Editing a nanobody against a short-chain dehydrogenase

The target was a short-chain dehydrogenase from a Marinimicrobia bacterium, or possibly one domain of it: MGNLKMNNKVMIVTGSDGETAQGLINYFADKYDHIIGFSRQQKVVYQQESVETMQVDMLNNTQINSAIDNVIARYKQIDGWINCVGGFSMGDLIEDTEDWEKMHSINFYTCLNGCRSILPRFKNQNHGCIINFGSKAALDGFPTASSYLISKSAVHHLTKLIDIELNDSQVRCNAILPGIIDTQANRIAMPNEDYTQWETIEQIGYRIDTILKDNISGELITL

The starting binder was a 124-residue nanobody: EVQLVESGGGLVRAGGSLRLSCAASLRIFRNLPAAFGWFRQDPGKEREFVAAIVLSTGYTSYPDSVKGRFTISKDNARNAVYLQMNNLKPEDTAVYYCAVLLVLPDGLSFEIYWGQGTQVTVSS

In silico complex, binder last:
């Protein structure tokens, strides 16, 4: 039976100005009592009473920790954490000198900072689950995307290391490795595709909800 | 759905040449953040990178094993990439696969699409 049984279920989603995060927030809005989106600019306004946003730069640990403390002061706990900040740059291993720091910052450090900030609170609660976003492409490699693929490989390895170091069935961390997500921005970039072959936000939300209710940890889950 | 169809494989003597083609069903050449690659694989072995081209810049990359012998090129009008293989050696025998890495604006959606493969056999 569903777990919306009246208890105070709280979720944080980073990158909440992004289309994928928006879709996930909308998907979970009737499944969680409170959802808080973290974004740098708060460009998106949500209509659901259960949803709010806070201005948080995921590269700023002081802002992250202050926002987490505010949420816990108001709602007493946080049950789920989804890291949805990401970006891409095309560049080869040798010639691309500027995108290495950028890709590590947007893909890896935003994720690392989120994980490192929420984990002490999850341990204190003896409860919580982190969902990271990886990339299928980083499992095998592909030429000309080195800075991106290495930054996503770091997220994959971080996911596994969190599980190893915590060794705790009550505090878990897993990564989702989606294919193409059905978003408006992606449809514009690939007009005339058969969009029924893409992963919908509903499908991704369902898989995340399953993982949040399961006991798996340290897994890289291809969709 | 992105479909990639390879052609041009076959049997050739050592020292010969072949030209492989990879036709894409998607007009990804207009959605510029993409890279095509050629890969090869013998049964039971790891897939080996052979050549790549970034569509937006024309930048190409090759491993040392084929550099100077293989050339990748694109034809935007035909939605295709080609692999010219010269001075072929028996160790070039493999199934050759075309692949494309597509980059999408959300920063979270990336996909590699693979073709079905074409057999290249180089006899000594």
């Amino acid at each position: 039976m569903g777990n919306l049984k009246m208890n105070n279920k709280v979720m944080i989603v980073t990158g909440s100005d992004g289309e994928t995060a928006q879709g996930l927030i909308n998907y979970f809005a009737d499944k969680y009592d409170h959802i808080i989106g973290f974004s740098r600019q708060q460009k998106v306004v949500y209509q659901q009473e259960s949803v709010e946003t806070m201005q948080v730069d995921m590269l700023n640990n002081t802002q992250i920790n202050s926002a987490i403390d505010n949420v816990i002061a108001r709602y007493k706990q946080i049950d789920g954490w989804i890291n949805c900040v990401g970006g891409f740059s095309m560049g080869d291993l040798i010639e691309d000198t500027e995108d290495w720091e950028k890709m590590h910052s947007i893909n890896f450090y935003t994720c690392l900072n989120g994980c490192r900030s929420i984990l002490p609170r999850f341990k204190n609660q003896n409860h919580g689950c982190i969902i990271n976003f990886g990339s299928k492409a980083a499992l095998d490699g592909f030429p000309t995307a080195s800075s991106y693929l290495i930054s996503k490989s770091a997220v994959h390895h971080l996911t596994k290391l969190i599980d190893i170091e915590l060794n705790d069935s009550q505090v878990r961390c897993n990564a989702i490795l989606p294919g193409i997500i059905d978003t408006q921005a992606n449809r514009i970039a690939m007009p005339n595709e058969d969009y029924t072959q893409w992963e919908t936000i509903e499908q991704i939300g369902y898989r995340i909800d399953t993982i949040l209710k399961d006991n798996i940890s340290g897994e890289l889950i291809t969709l | 759905e992105v479909q990639l169809v390879e052609s041009g494989g076959g049997l050739v003597r050592a020292g010969g040449s072949l030209r492989l083609s990879c036709a894409a069903s998607l007009r990804i050449f207009r959605n510029l953040p993409a890279a095509f690659g050629w890969f090869r694989q013998d049964p039971g072995k790891e897939r080996e990178f052979v050549a790549a081209i970034v569509l937006s810049t024309g930048y190409t990359s090759y491993p040392d094993s084929v550099k100077g012998r293989f050339t990748i090129s694109k034809d935007n009008a035909r939605n295709a990439v080609y692999l010219q293989m010269n001075n072929l050696k028996p160790e070039d025998t493999a199934v050759y696969y075309c692949a494309v890495l597509l980059v999408l604006p959300d920063g979270l959606s990336f996909e590699i699409y693979w073709g079905q493969g074409t057999q290249v056999t180089v006899s000594s």

The site lay mostly in the target's loops, including the stretches around Phe88, Phe142 and Ile180, with helices supplying residues such as Tyr148 and Asn186. Both chains are numbered sequentially, not by an antibody scheme. All structures here were modeled, and the effects on binding are estimates that no experiment has tested. Each step edited the binder and was compared with the baseline, the best design up to then. The first baseline was the starting nanobody, which could not be placed reliably on the target.

1. Pro105 to Glu and Ile112 to Tyr, both in CDR3, the third binding loop, had a negative predicted effect. Neither this variant nor the baseline had a dependable pose, so contacts could not explain the result.

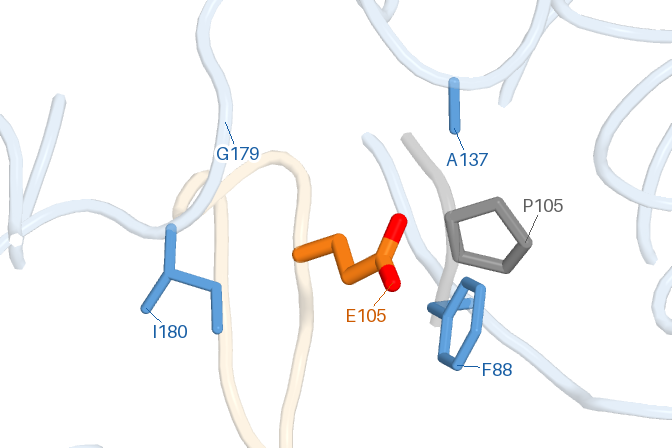
Pro105 to Glu is shown with the old side chain in gray, the new one in orange, and target Phe88, Ala137, Gly179 and Ile180 in blue. The close-ups each come from a single predicted structure, whose polar contacts are dashed; the text follows the consensus of the predictions, so the two can differ.

2. Ala35 to Leu in CDR1 came with Ser109 to Arg in CDR3, and the predicted effect was negative. Both edits enlarged small side chains and one added a charge, but the binder's placement remained too uncertain to suggest a cause.

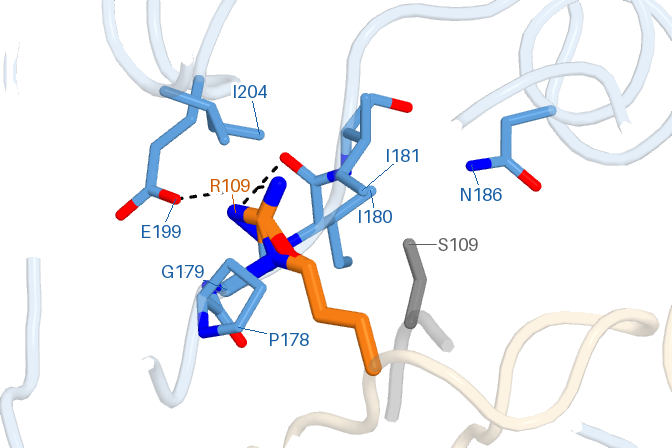
Ser109 to Arg is shown with target Gly179, Ile180, Ile181 and Asn186.

3. For Leu108 to Gln in CDR3, the predicted effect was roughly neutral. Trading a hydrophobic side chain for a polar one left the pose unresolved, and the starting design remained the baseline.

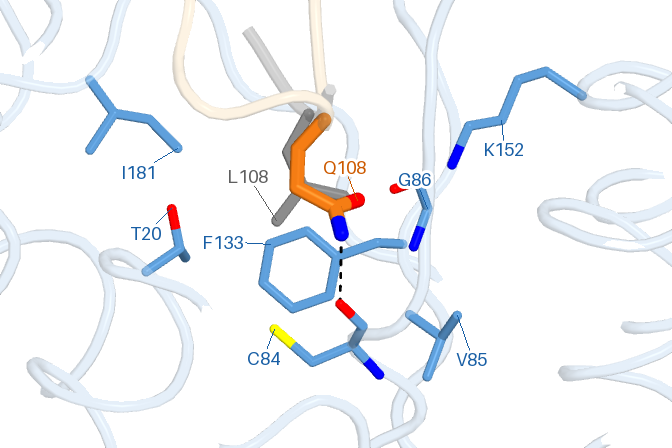
Leu108 to Gln is shown with target Thr20, Cys84, Phe133 and Ile181.

4. Phe110 to Ile in CDR3 had a strongly positive predicted effect. The binder now took a credible pose, with Ile110 against the aromatic rings of target Phe88 and Tyr148. A smaller side chain that was still hydrophobic may have let the loop settle into the site. This variant became the baseline.

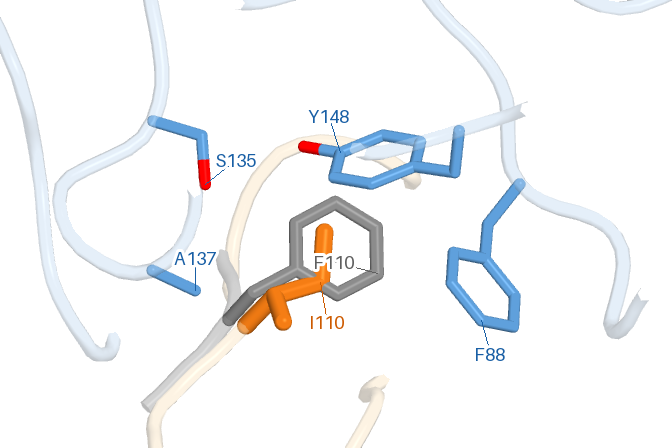
Phe110 to Ile is shown with target Phe88, Ser135, Ala137 and Tyr148.

5. The predicted effect of Leu101 to Ile in CDR3 was strongly negative. Leucine had rested against target Phe142, whereas the variant could not be placed with confidence. The two side chains are the same size, so shape probably mattered: isoleucine branches closer to the backbone.

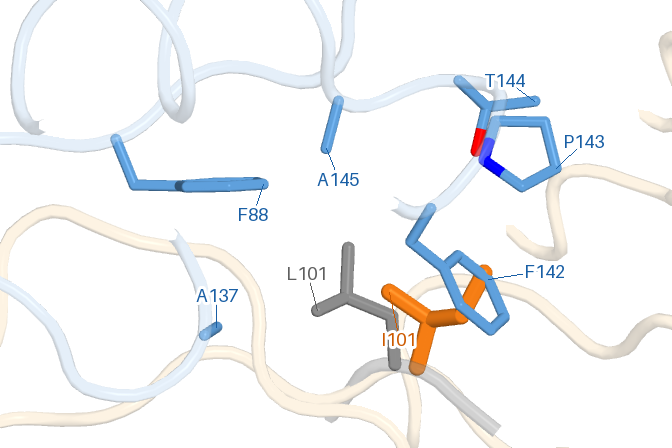
Leu101 to Ile is shown with target Phe88, Phe142 and Pro143.

6. Ala35 to Ser in CDR1 and Glu111 to Gln in CDR3 together gave an essentially neutral predicted effect. Ser35 kept alanine's contact with target Met90 and added a hydrogen bond to target Thr144, while Gln111 lay against target Ile180 as glutamate had. A new hydrogen bond may only repay the cost of taking its partners out of water. Neither edit was kept at this step.

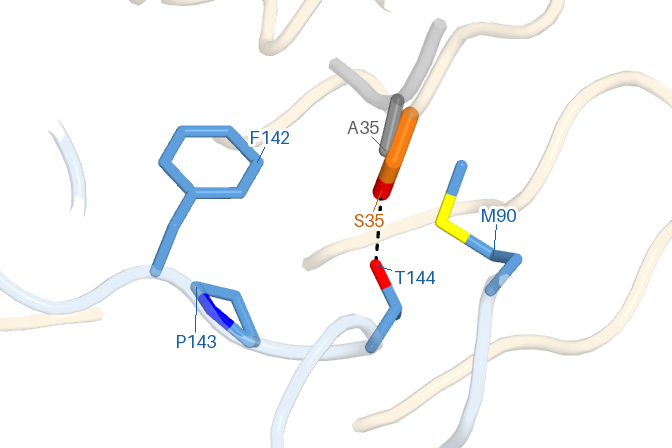
Ala35 to Ser is shown with target Met90, Phe142, Pro143 and Thr144.

7. Pairing Ala35 to Asp in CDR1 with Val100 to Met in CDR3 produced a large negative predicted effect. Ala35 had touched target Met90 and Val100 had grazed target Phe142, but the variant had no reliable pose. Either a charge beside the target's methionine or a longer side chain at binder position 100 could have been responsible.

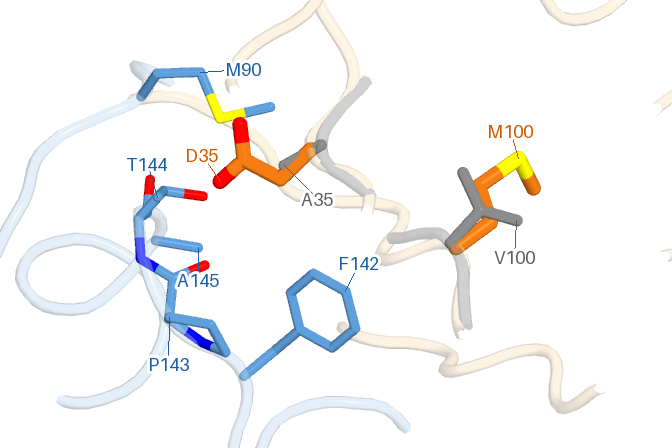
Ala35 to Asp and Val100 to Met are shown with target Met90, Phe142 and Thr144.

8. With Leu104 to Phe in CDR3, the predicted effect was strongly negative. Leucine had nestled among target Ile180, Asn186, Met190 and Trp198, and after the edit the binder's placement became uncertain. This largely hydrophobic pocket may have lacked room for a rigid ring.

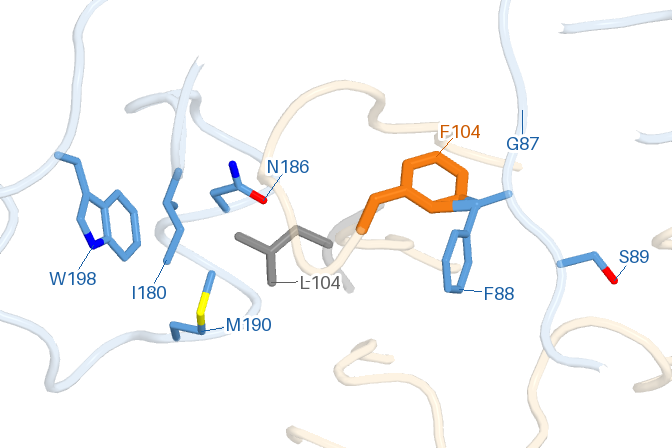
Leu104 to Phe is shown with target Ile180, Asn186, Met190 and Trp198.

9. Leu104 to Pro, at the same position, had a negative predicted effect. Of leucine's partners, proline reached only target Ile180. Binder Asp106 also lost its packing and backbone hydrogen bond with target Asn186, and binder Ala99 lost contact with target Phe142. Proline probably underfilled the pocket and constrained the loop, so leucine appeared to fit better than either replacement.

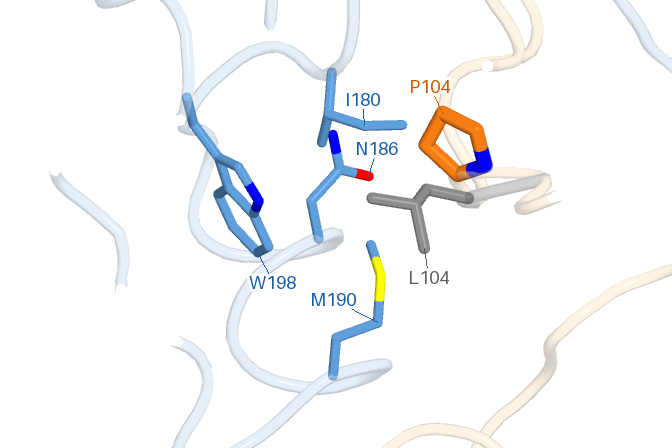
Leu104 to Pro is shown with target Ile180, Asn186, Met190 and Trp198.

10. Asn31 to Arg and Leu32 to Gln were made together in CDR1, with a strongly negative predicted effect. Asn31 had made no consistent contact, and Leu32 had only brushed target Ala189 and Met190. Such light contacts did not explain why the variant lacked a dependable pose.

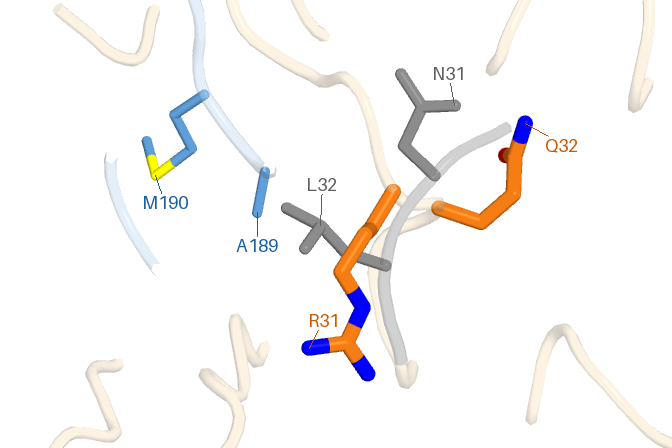
Asn31 to Arg and Leu32 to Gln are shown with target Ala189 and Met190.

11. The predicted effect of Val103 to Pro plus Ser109 to Tyr, both in CDR3, was strongly negative. Val103 had leaned on target Phe88, while Ser109 had touched target Ile180 and hydrogen-bonded to target Asn186 and the backbone of target Ile181. No trustworthy pose remained. Tyrosine may have been too large for serine's niche, or proline may have distorted the loop.

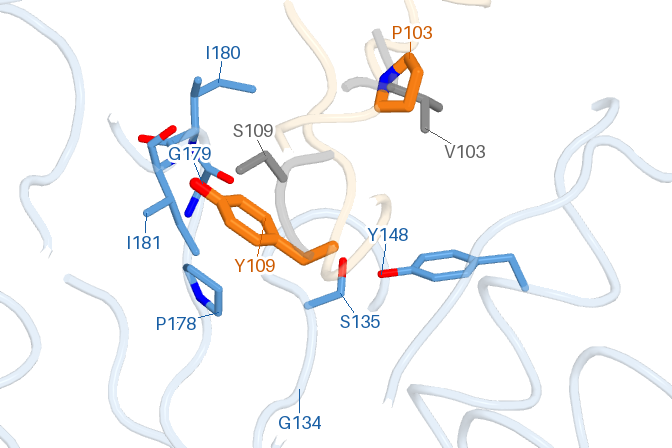
Ser109 to Tyr and Val103 to Pro are shown with target Tyr148, Gly179, Ile180 and Ile181.

12. Leu108 to Phe and Glu111 to Gln, both in CDR3, had a positive predicted effect. Phe108 kept leucine's contacts with target Thr20 and Phe133, and exchanged target Ile181 for Cys84, Val85 and Gly86, a stretch where a flat ring could plausibly lie close to the backbone. Gln111 stayed against target Ile180 and gained a hydrogen bond to its backbone, although binder Phe39 lost contact with target Pro143. Neither edit was tested alone, so the credit could not be divided. Both joined Ile110 in the baseline.

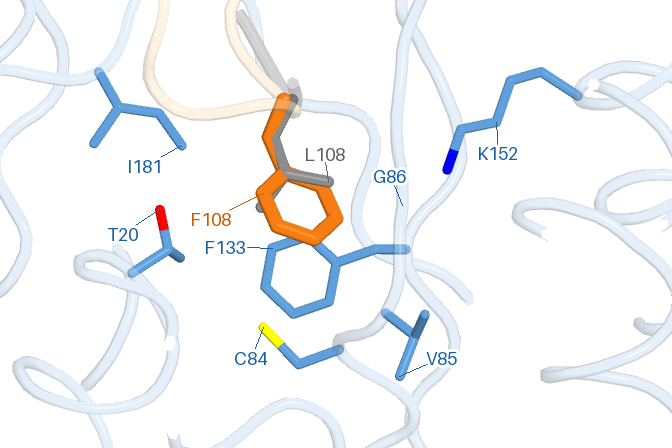
Leu108 to Phe is shown with target Thr20, Cys84, Val85, Gly86 and Phe133.

13. For Ile110 to Val in CDR3, the predicted effect was positive. In this baseline, isoleucine had contacted only target Tyr148. Valine touched target Phe88, Ala137 and Tyr148, and its backbone hydrogen-bonded to that of target Gly179. Another backbone hydrogen bond formed between binder Gly107 and target Gly87. Trimming one carbon apparently let the loop sit closer, and Val110 was carried forward.

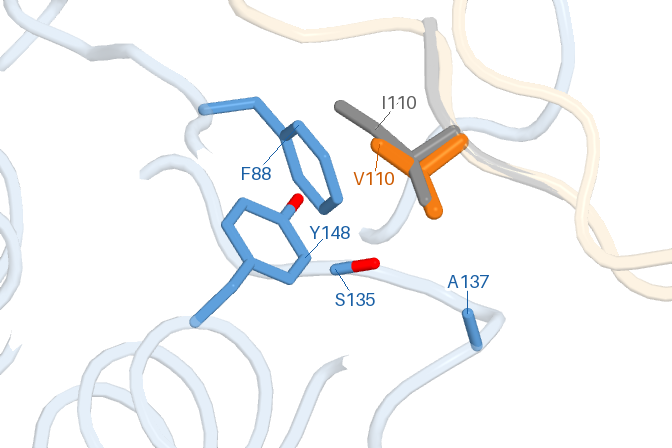
Ile110 to Val is shown with target Phe88, Ser135, Ala137 and Tyr148.

14. Gly37 to Ser in CDR1 accompanied Phe108 to Trp in CDR3, and the predicted effect was strongly negative. The pose shifted: Trp108 gave up all of phenylalanine's partners for target Ile180, and Ser37 lost glycine's faint contact with target Phe142. Binder Val54, Leu102 and Leu104 also parted from target Met90, Met190 and Trp198, respectively. Tryptophan may have been too bulky, though serine could have contributed.

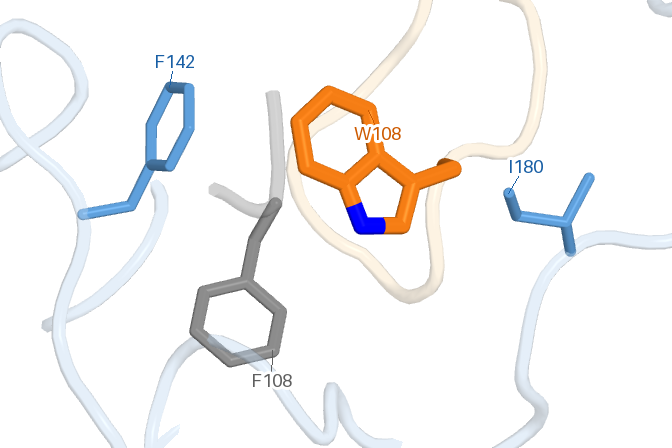
Phe108 to Trp is shown with target Phe142 and Ile180.

15. Val110 to Phe, which restored the starting residue, had a strongly negative predicted effect. Phenylalanine kept all of valine's contacts, and binder Ala99 even gained one with target Phe142. However, binder Gly107 and Gln111 lost their hydrogen bonds to the backbones of target Gly87 and Ile180, and binder Asp106 lost contact with target Thr183. Consistent with steps 4 and 13, extra bulk here seemed to displace the neighboring parts of the loop.

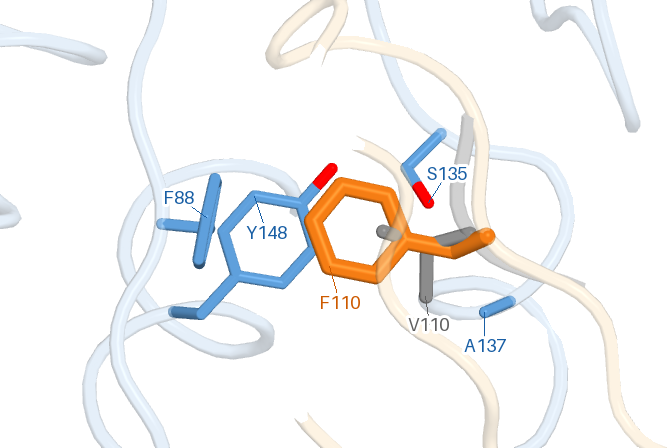
Val110 to Phe is shown with target Phe88, Ser135, Ala137 and Tyr148.

The best design came from step 13 and differed from the start by Leu108 to Phe, Phe110 to Val and Glu111 to Gln. Their combined predicted effect was strongly positive, though confidence in the modeled interface was only moderate.

Its sequence was: EVQLVESGGGLVRAGGSLRLSCAASLRIFRNLPAAFGWFRQDPGKEREFVAAIVLSTGYTSYPDSVKGRFTISKDNARNAVYLQMNNLKPEDTAVYYCAVLLVLPDGFSVQIYWGQGTQVTVSS

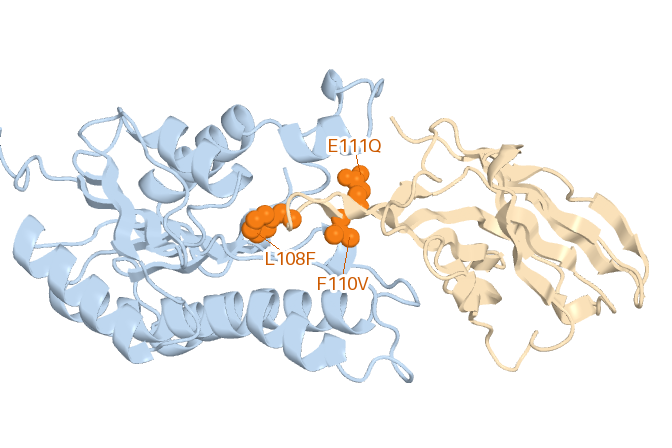
The final complex is shown with the target in pale blue, the binder in pale orange, and the side chains that differ from the start as orange spheres.

The predictions favored an interface carried mainly by the binder's CDR3, with closely sized hydrophobic side chains. These were Leu101 against target Phe88, Met90 and Phe142, Leu104 in the pocket by target Met190 and Trp198, and a compact Val110 beside target Tyr148. Phe108 near target Phe133 was favored together with Gln111 at target Ile180. Hydrogen bonds accompanied this packing, from binder Asp106 and Ser109 to target Asn186, and from binder Gly107, Ser109, Val110 and Gln111 to the target's backbone. Binder Phe39, Phe49, Val54 and Tyr59 added contacts outside CDR3 but were never varied.

The predictions disfavored a ring at binder position 110, isoleucine at 101, and phenylalanine or proline at 104. Tryptophan at 108, large residues at 109, and leucine or aspartate at 35 were also suspect, though each was tried only alongside another edit. Overall, the models preferred side chains that filled their pockets while leaving the CDR3 backbone within hydrogen-bonding reach of the target.